The target was a DinB-like domain-containing protein from Paenibacillus.

Target sequence: MSNSFIFTWTARNRQNIQKYFENLPEEHRTTVPQGFNNNLHWQIGHIVTVTDGIVYGFAGKEPKLPKAYSEFFGPGTKPAEWNGEPPAWDEIIKVLNEQPEQLREVFADQLDTPVGKADNFAGAKVINDLLELNLSHESSHSGMINAMSRLLKQG

Starting minibinder sequence: SSDFFNALSGEEQTELFRKFEDYYLRTGSSSLVRFLKDNKYEVTKEDVRYIAMLYEIMQLVFSFADIDPSDLLDGLDEVFGDDDTFFRR

In silico complex, binder last:
Amino acid sequence: MSNSFIFTWTARNRQNIQKYFENLPEEHRTTVPQGFNNNLHWQIGHIVTVTDGIVYGFAGKEPKLPKAYSEFFGPGTKPAEWNGEPPAWDEIIKVLNEQPEQLREVFADQLDTPVGKADNFAGAKVINDLLELNLSHESSHSGMINAMSRLLKQG
Amino acid sequence: SSDFFNALSGEEQTELFRKFEDYYLRTGSSSLVRFLKDNKYEVTKEDVRYIAMLYEIMQLVFSFADIDPSDLLDGLDEVFGDDDTFFRR
């Protein structure tokens, strides 16, 4: 089994994200801070949703998460326009914690395997490229979550 | 996934995103939905959501204009009507 750093670092990023808001009252999960169009609930949902879409989608596989995830948390969505109830916070936290190991179980022996469509805009050739692209994307959101959490702590 | 997007070559995928950037610079609109409609692309709701998901990755790959991703799906229901198969689930 591959001991690639990419899986370990992804798991560490998911833990660091949760530390940013671990001491915030639950009311803040759905508060939209000034300067943002979304909230912490959306942010954690977005991270797992995009990971699922990028890695499985470019690998030529179907996303594993229920369609509700893309409908509530996909790019271009925002809490102000939600219709119905999104996947619950605790459900998303479970996905956030479990997803890095699930990726390792599926892809650790396939890091050099060609992506489903090799001729693509990103120049991604192998599965490892997708994991790197995903980590870059979710790290950007980690920074946003840190900023949002700091604003929410100030009240 | 998107049969429409995946049928494009990598170069055609890049050109699609470059055309979207030009649309934004020309019109001020950051709606991927309106871009695809105005340019007469034949796409489903699922195609649009998939392309939007890839747009954030495209911004990491290329130094395109700073388009706010939160507006990418503006107009989705207006263009595709009240098909709510996704909202009931």

Every structure and every effect on binding described here was computed, and none was confirmed by experiment.

The first mutant of the binder carried p.Asn6Gln and p.Glu11Met. Asn6 had made a backbone hydrogen bond with target Lys117, while Glu11 only grazed target Asp119. Predicted binding was essentially unchanged, and the starting design remained the template for further substitutions. Gln6 kept the bond, as might be expected of a backbone contact, and Met11 found no steady partner.

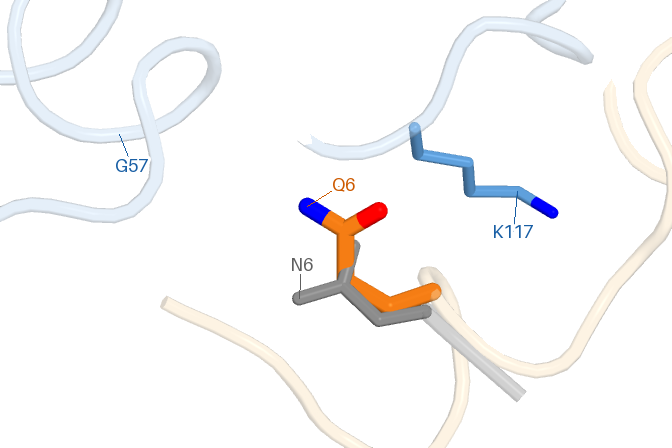
The p.Asn6Gln substitution near target Gly57 and Lys117, with the old side chain in gray, the new one in orange and target residues in blue. The close-ups each come from a single predicted structure, whose polar contacts are dashed; the text follows the consensus of the predictions, so the two can differ.

Next came p.Ser9Lys and p.Asp74Gln. Ser9 lay in a loop that brushed target Lys117 and Asp119, and Asp74 formed a salt bridge with target Lys78 close to target Glu81. This pair also left predicted binding about level and was set aside. Lys9 stayed peripheral, and Gln74 made no lasting contact. Removing the acid may have traded an attraction to Lys78 for relief from the like charge of Glu81.

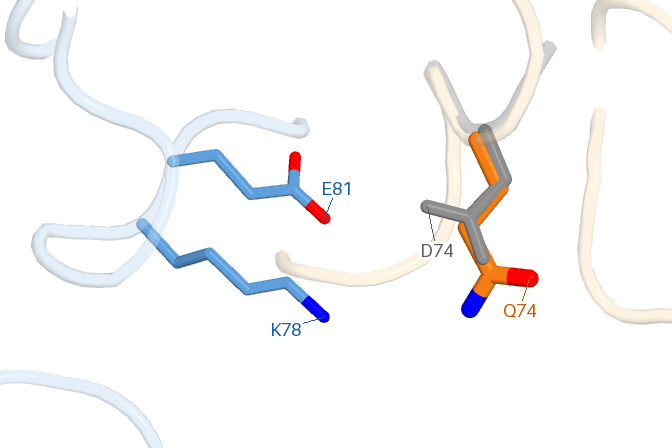
The p.Asp74Gln substitution with target Lys78 and Glu81.

In helix 4, p.Met53Leu was combined with p.Leu54Ala. Met53 had rested against target Gly53 and Pro75, and Leu54 against target Phe58 and Phe121. The mutant was predicted to boost binding and became the template. Leu53 kept both of the methionine's partners and added target Val50 and Phe58. Ala54 still touched Phe121, and the binder's Tyr50 now reached Phe58. A branched leucine beside a small neighbor may have fitted this hydrophobic patch more snugly, though neither substitution was tried alone.

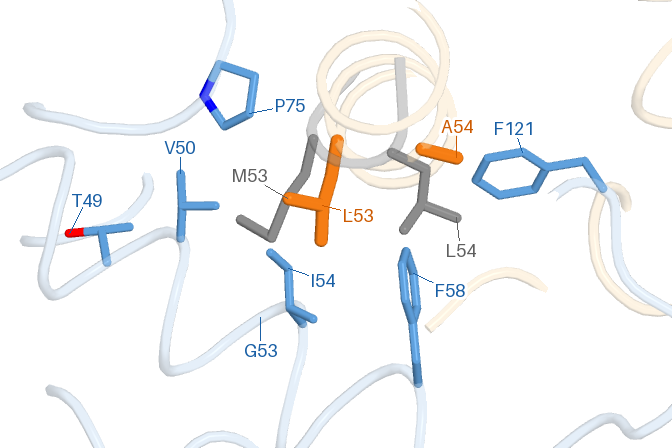
The p.Met53Leu and p.Leu54Ala substitutions among target Val50, Gly53, Ile54, Phe58, Pro75 and Phe121.

Farther along that helix were p.Glu56Met and p.Leu60Tyr. Glu56 had hydrogen bonded to target His46, His137 and His141, and Leu60 leaned on His137. Together the substitutions were predicted to diminish binding, so the template stood. Met56 packed against target His46, Val50, Pro75 and His137 but made none of the glutamate's bonds. Tyr60 hydrogen bonded to target Ser136 and touched Ser140. The extra packing probably could not replace a carboxylate, which is a natural partner for clustered histidines.

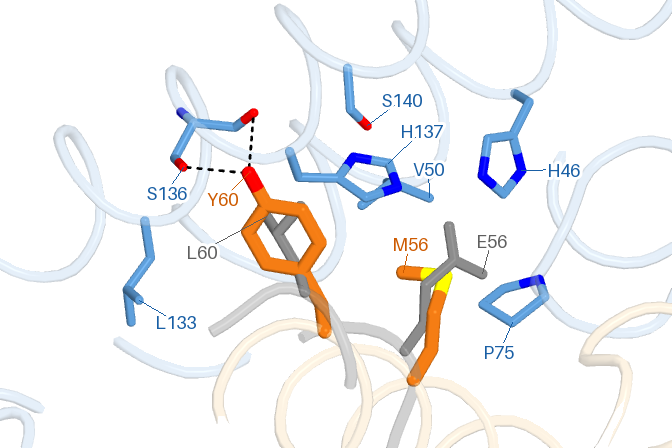
The p.Glu56Met and p.Leu60Tyr substitutions near target His46, Val50, Pro75, Ser136, His137 and Ser140.

Another mutant paired p.Ala54Asp with p.Glu56Ser, replacing the alanine on target Phe121 and the glutamate among the target histidines. It was predicted to diminish binding sharply and was dropped. Ser56 touched only target Pro75, apparently too short to reach the histidines. Asp54 lay against target Phe58 and Phe121, where a charge would be poorly solvated. Either change could have been costly.

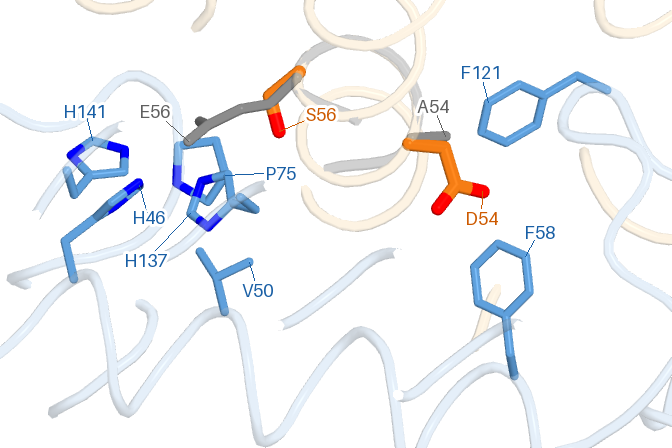
The p.Ala54Asp and p.Glu56Ser substitutions with target His46, Phe58, Pro75, Phe121, His137 and His141.

Two loop residues were exchanged in p.Asp68Val and p.Asp74Tyr. Asp68 had hydrogen bonded to target Asn37, and Asp74 held the salt bridge to target Lys78. The model predicted diminished binding, and neither substitution was kept. Val68 and Tyr74 made no steady contacts, and the binder's Ser70 also let go of Asn37. Losing several polar links at once may have loosened this edge of the interface.

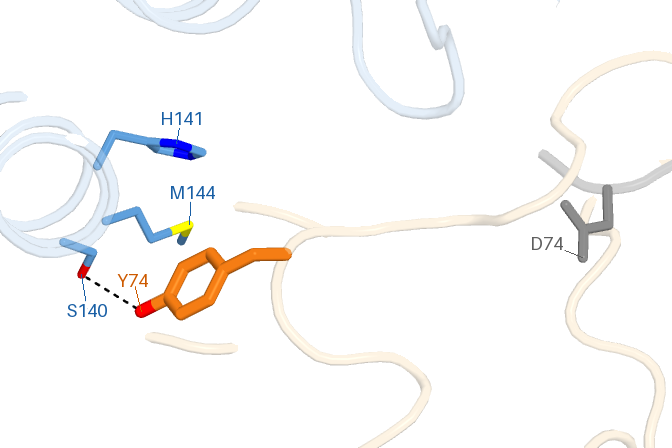
The p.Asp74Tyr substitution, with the old binder laid onto the new pose and target Ser140, His141 and Met144 drawn.

The substitutions p.Thr14Lys and p.Pro69Met altered residues that had barely met the target: Thr14 in helix 2, near target Phe121, and Pro69 in helix 5, near target Gly76. A boost in binding was predicted, making this mutant the new template. Lys14 packed against Phe121, plausibly because the long hydrocarbon stem of lysine can lie along a ring while its charge stays in water. Met69 still only skimmed Gly76, and the binder's Asp68 lost its bond to target Asn37. The new packing was a possible explanation, but the two substitutions were not separated.

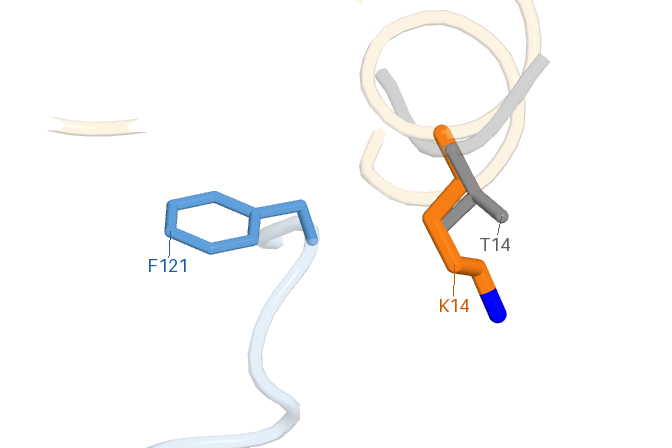
The p.Thr14Lys substitution beside target Phe121.

With p.Glu56Tyr and p.Leu60Trp, aromatic rings replaced the glutamate bonded to the target histidines and the leucine on target His137. This was predicted to diminish binding severely, and the mutant was discarded. The model could not place the binder reliably, so no new contacts could be read. Loss of the carboxylate, crowding by two large rings, or both may have been responsible.

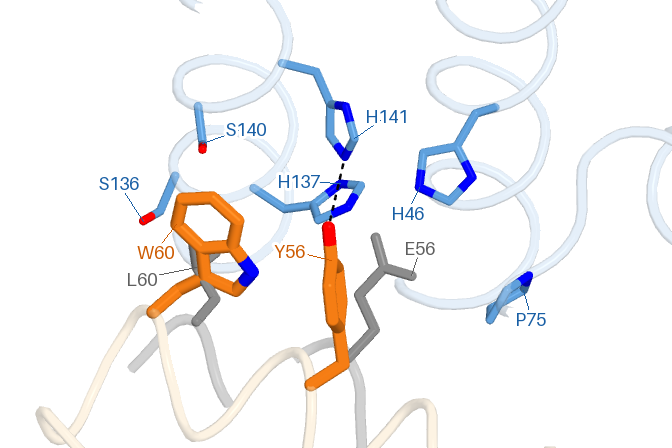
The p.Glu56Tyr and p.Leu60Trp substitutions with target His46, Pro75, Ser136, His137, Ser140 and His141.

The next mutant contained p.Phe17Met and p.Leu60Asn. Phe17 had packed against target Phe121, and Leu60 against target His137. Predicted binding hardly moved, and the template was retained. Met17 kept the contact with Phe121, while Asn60 stayed on His137 and added a hydrogen bond to target Ser136. Position 17 thus seemed not to require a ring, nor position 60 a hydrophobic residue.

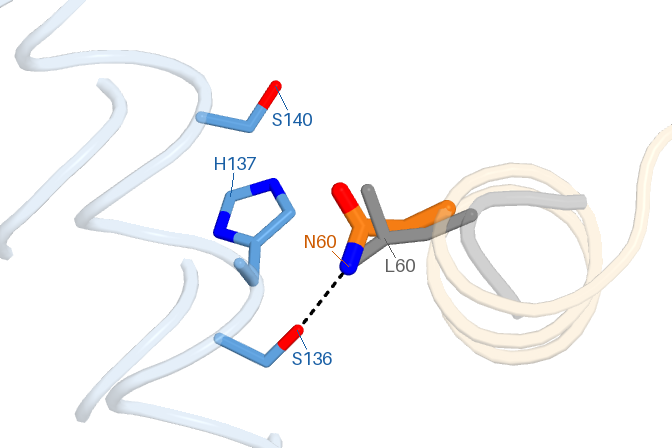
The p.Leu60Asn substitution near target Ser136, His137 and Ser140.

Then came p.Ser9Leu and p.Leu72Met. Ser9 had only light contact with target Lys117 and Asp119, as did Leu72 with target Gly76. The pair was predicted to diminish binding greatly and was not carried forward. Leu9 grazed Asp119, Met72 had no steady partner, and the binder shifted on the target. Backbone hydrogen bonds were lost from binder Asn6 and Leu8 to Lys117, and from binder Gly10 to Asp119. Their loss probably mattered, although the slight contacts of the substituted residues did not explain the shift.

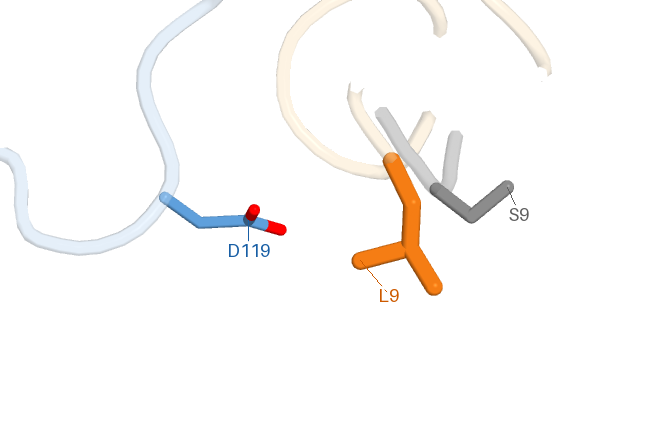
The p.Ser9Leu substitution near target Asp119, with the old binder laid onto the new pose.

Back in helix 4, p.Arg49Gln accompanied p.Ala54Arg. Arg49 had lain against target Glu71, and Ala54 against target Phe121. Diminished binding was the prediction, which left the template in place. Gln49 made no steady contact. Arg54 reached target Phe58 as well as Phe121, while binder Tyr50 and Leu53 both lost Phe58. Like aspartate before it, arginine put a charge on an aromatic patch and may have suited it poorly, though the change at position 49 could have contributed.

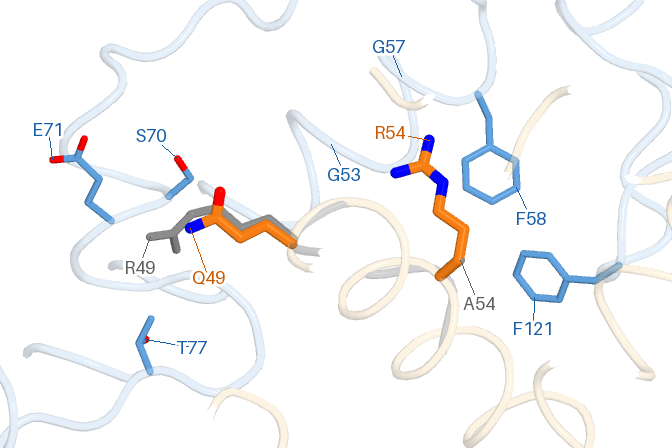
The p.Arg49Gln and p.Ala54Arg substitutions with target Phe58, Glu71 and Phe121.

Both p.Ala54Val and p.Met58Tyr replaced residues that packed on target Phe121. They had no appreciable effect on predicted binding and were not adopted. Val54 touched target Phe58 and Phe121, Tyr58 stayed on Phe121, and the binder's Phe62 joined it there. However, binder Phe17, Leu53 and Ile57 lost contact with target Phe121, Phe58 and Leu133, respectively. The gains and losses may have canceled out.

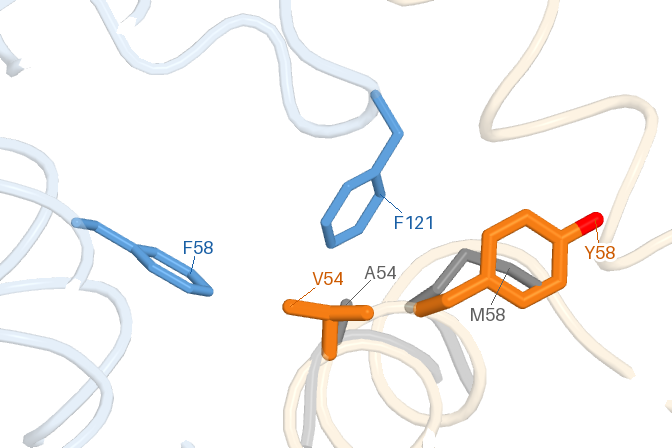
The p.Ala54Val and p.Met58Tyr substitutions with target Phe58 and Phe121.

A further mutant combined p.Leu53Ser with the reversion p.Met69Pro. Leu53 had covered target Val50, Gly53, Phe58 and Pro75, whereas Met69 only brushed target Gly76. This combination was predicted to diminish binding, and the template stayed as it was. Pro69 formed a backbone hydrogen bond with Gly76, but Ser53 scarcely reached even Pro75. A small polar side chain probably left the hydrophobic patch unfilled, although the reversion might also have played a part.

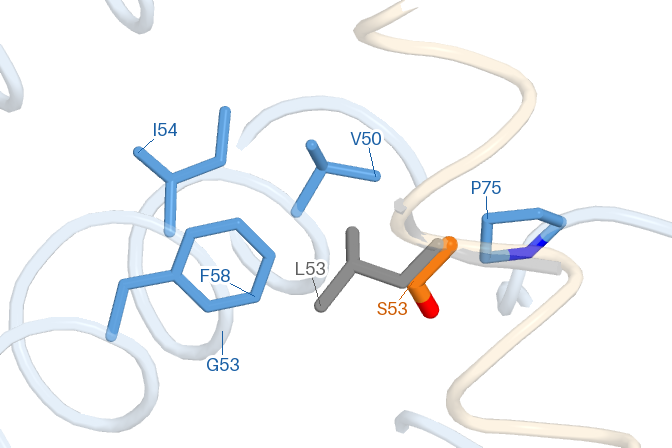
The p.Leu53Ser substitution among target Val50, Gly53, Ile54, Phe58 and Pro75.

The p.Met58Tyr substitution returned, this time with p.Asp71Asn. Met58 had packed on target Phe121, and Asp71 in helix 5 had formed a salt bridge with target Lys78. The mutant was predicted to boost binding and took over as the template. Tyr58 lay against Phe121 and binder Phe62 again joined it, now without the packing losses seen alongside Val54. Asn71 held Lys78 through a hydrogen bond, so a charge appeared unnecessary there. The aromatic cluster may have helped, but because Tyr58 had also appeared in a neutral mutant, it could not be credited alone.

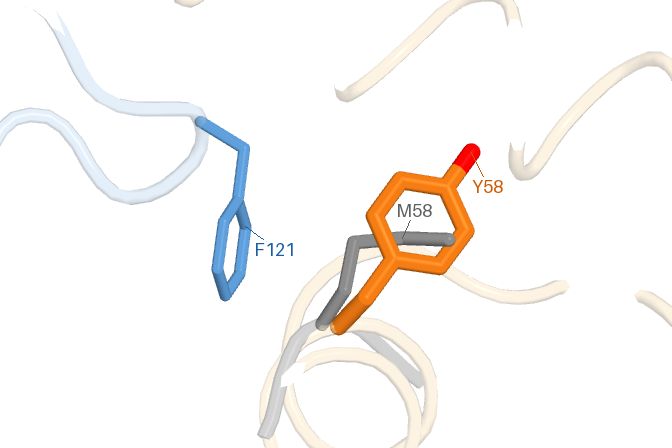
The p.Met58Tyr substitution beside target Phe121.

In the mutant with p.Gln59His and p.Leu60Asp, the old glutamine had no steady target contact, and the old leucine touched target Ser136 and His137. Binding was predicted to stay much the same, so the template was kept. His59 found no partner either, Asp60 touched only His137, and binder Phe62 slipped off target Phe121. Position 60 again seemed tolerant of a polar residue of similar size.

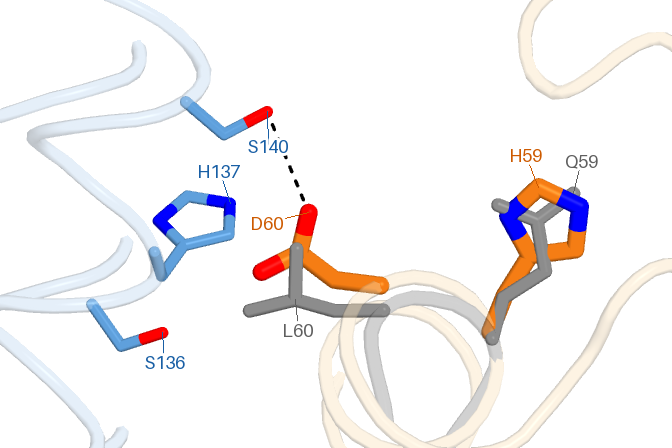
The p.Gln59His and p.Leu60Asp substitutions near target Ser136, His137 and Ser140.

The best design overall carried p.Thr14Lys, p.Met53Leu, p.Leu54Ala, p.Met58Tyr, p.Pro69Met and p.Asp71Asn. It was predicted to bind far better than the starting design, with a confidently modelled interface.

Final minibinder sequence: SSDFFNALSGEEQKELFRKFEDYYLRTGSSSLVRFLKDNKYEVTKEDVRYIALAYEIYQLVFSFADIDMSNLLDGLDEVFGDDDTFFRR

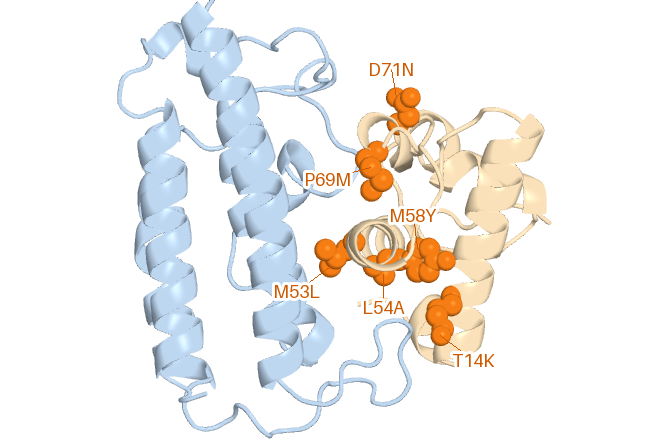
The final complex, with the target in pale blue, the binder in pale orange and the side chains that differ from the start as orange spheres.

Taken together, the predictions favored a binder that surrounded target Phe121 with rings and hydrocarbon, supplied here by Phe5, Gln13, Lys14, Phe17, Ala54, Ile57, Tyr58 and Phe62. They favored leucine at binder position 53 to cover target Val50, Gly53, Phe58 and Pro75, with a small nonpolar neighbor at 54. They also favored glutamate at 56, facing target His46, His137 and His141, since every mutant that replaced it fared worse, albeit always with a second substitution. Position 60 accepted leucine, asparagine or aspartate.

At the edges, the predictions favored keeping the backbone bonds from binder residues 6, 8 and 10 to target Lys117 and Asp119, along with polar partners for target Asn37 and Lys78, such as binder Ser70 and Asn71. The features to avoid, each seen only in paired substitutions, were a charge at 54, serine at 53, large rings at 56 and 60, hydrophobic replacements for both Asp68 and Asp74, and changes that pulled the loop around position 9 off its backbone bonds.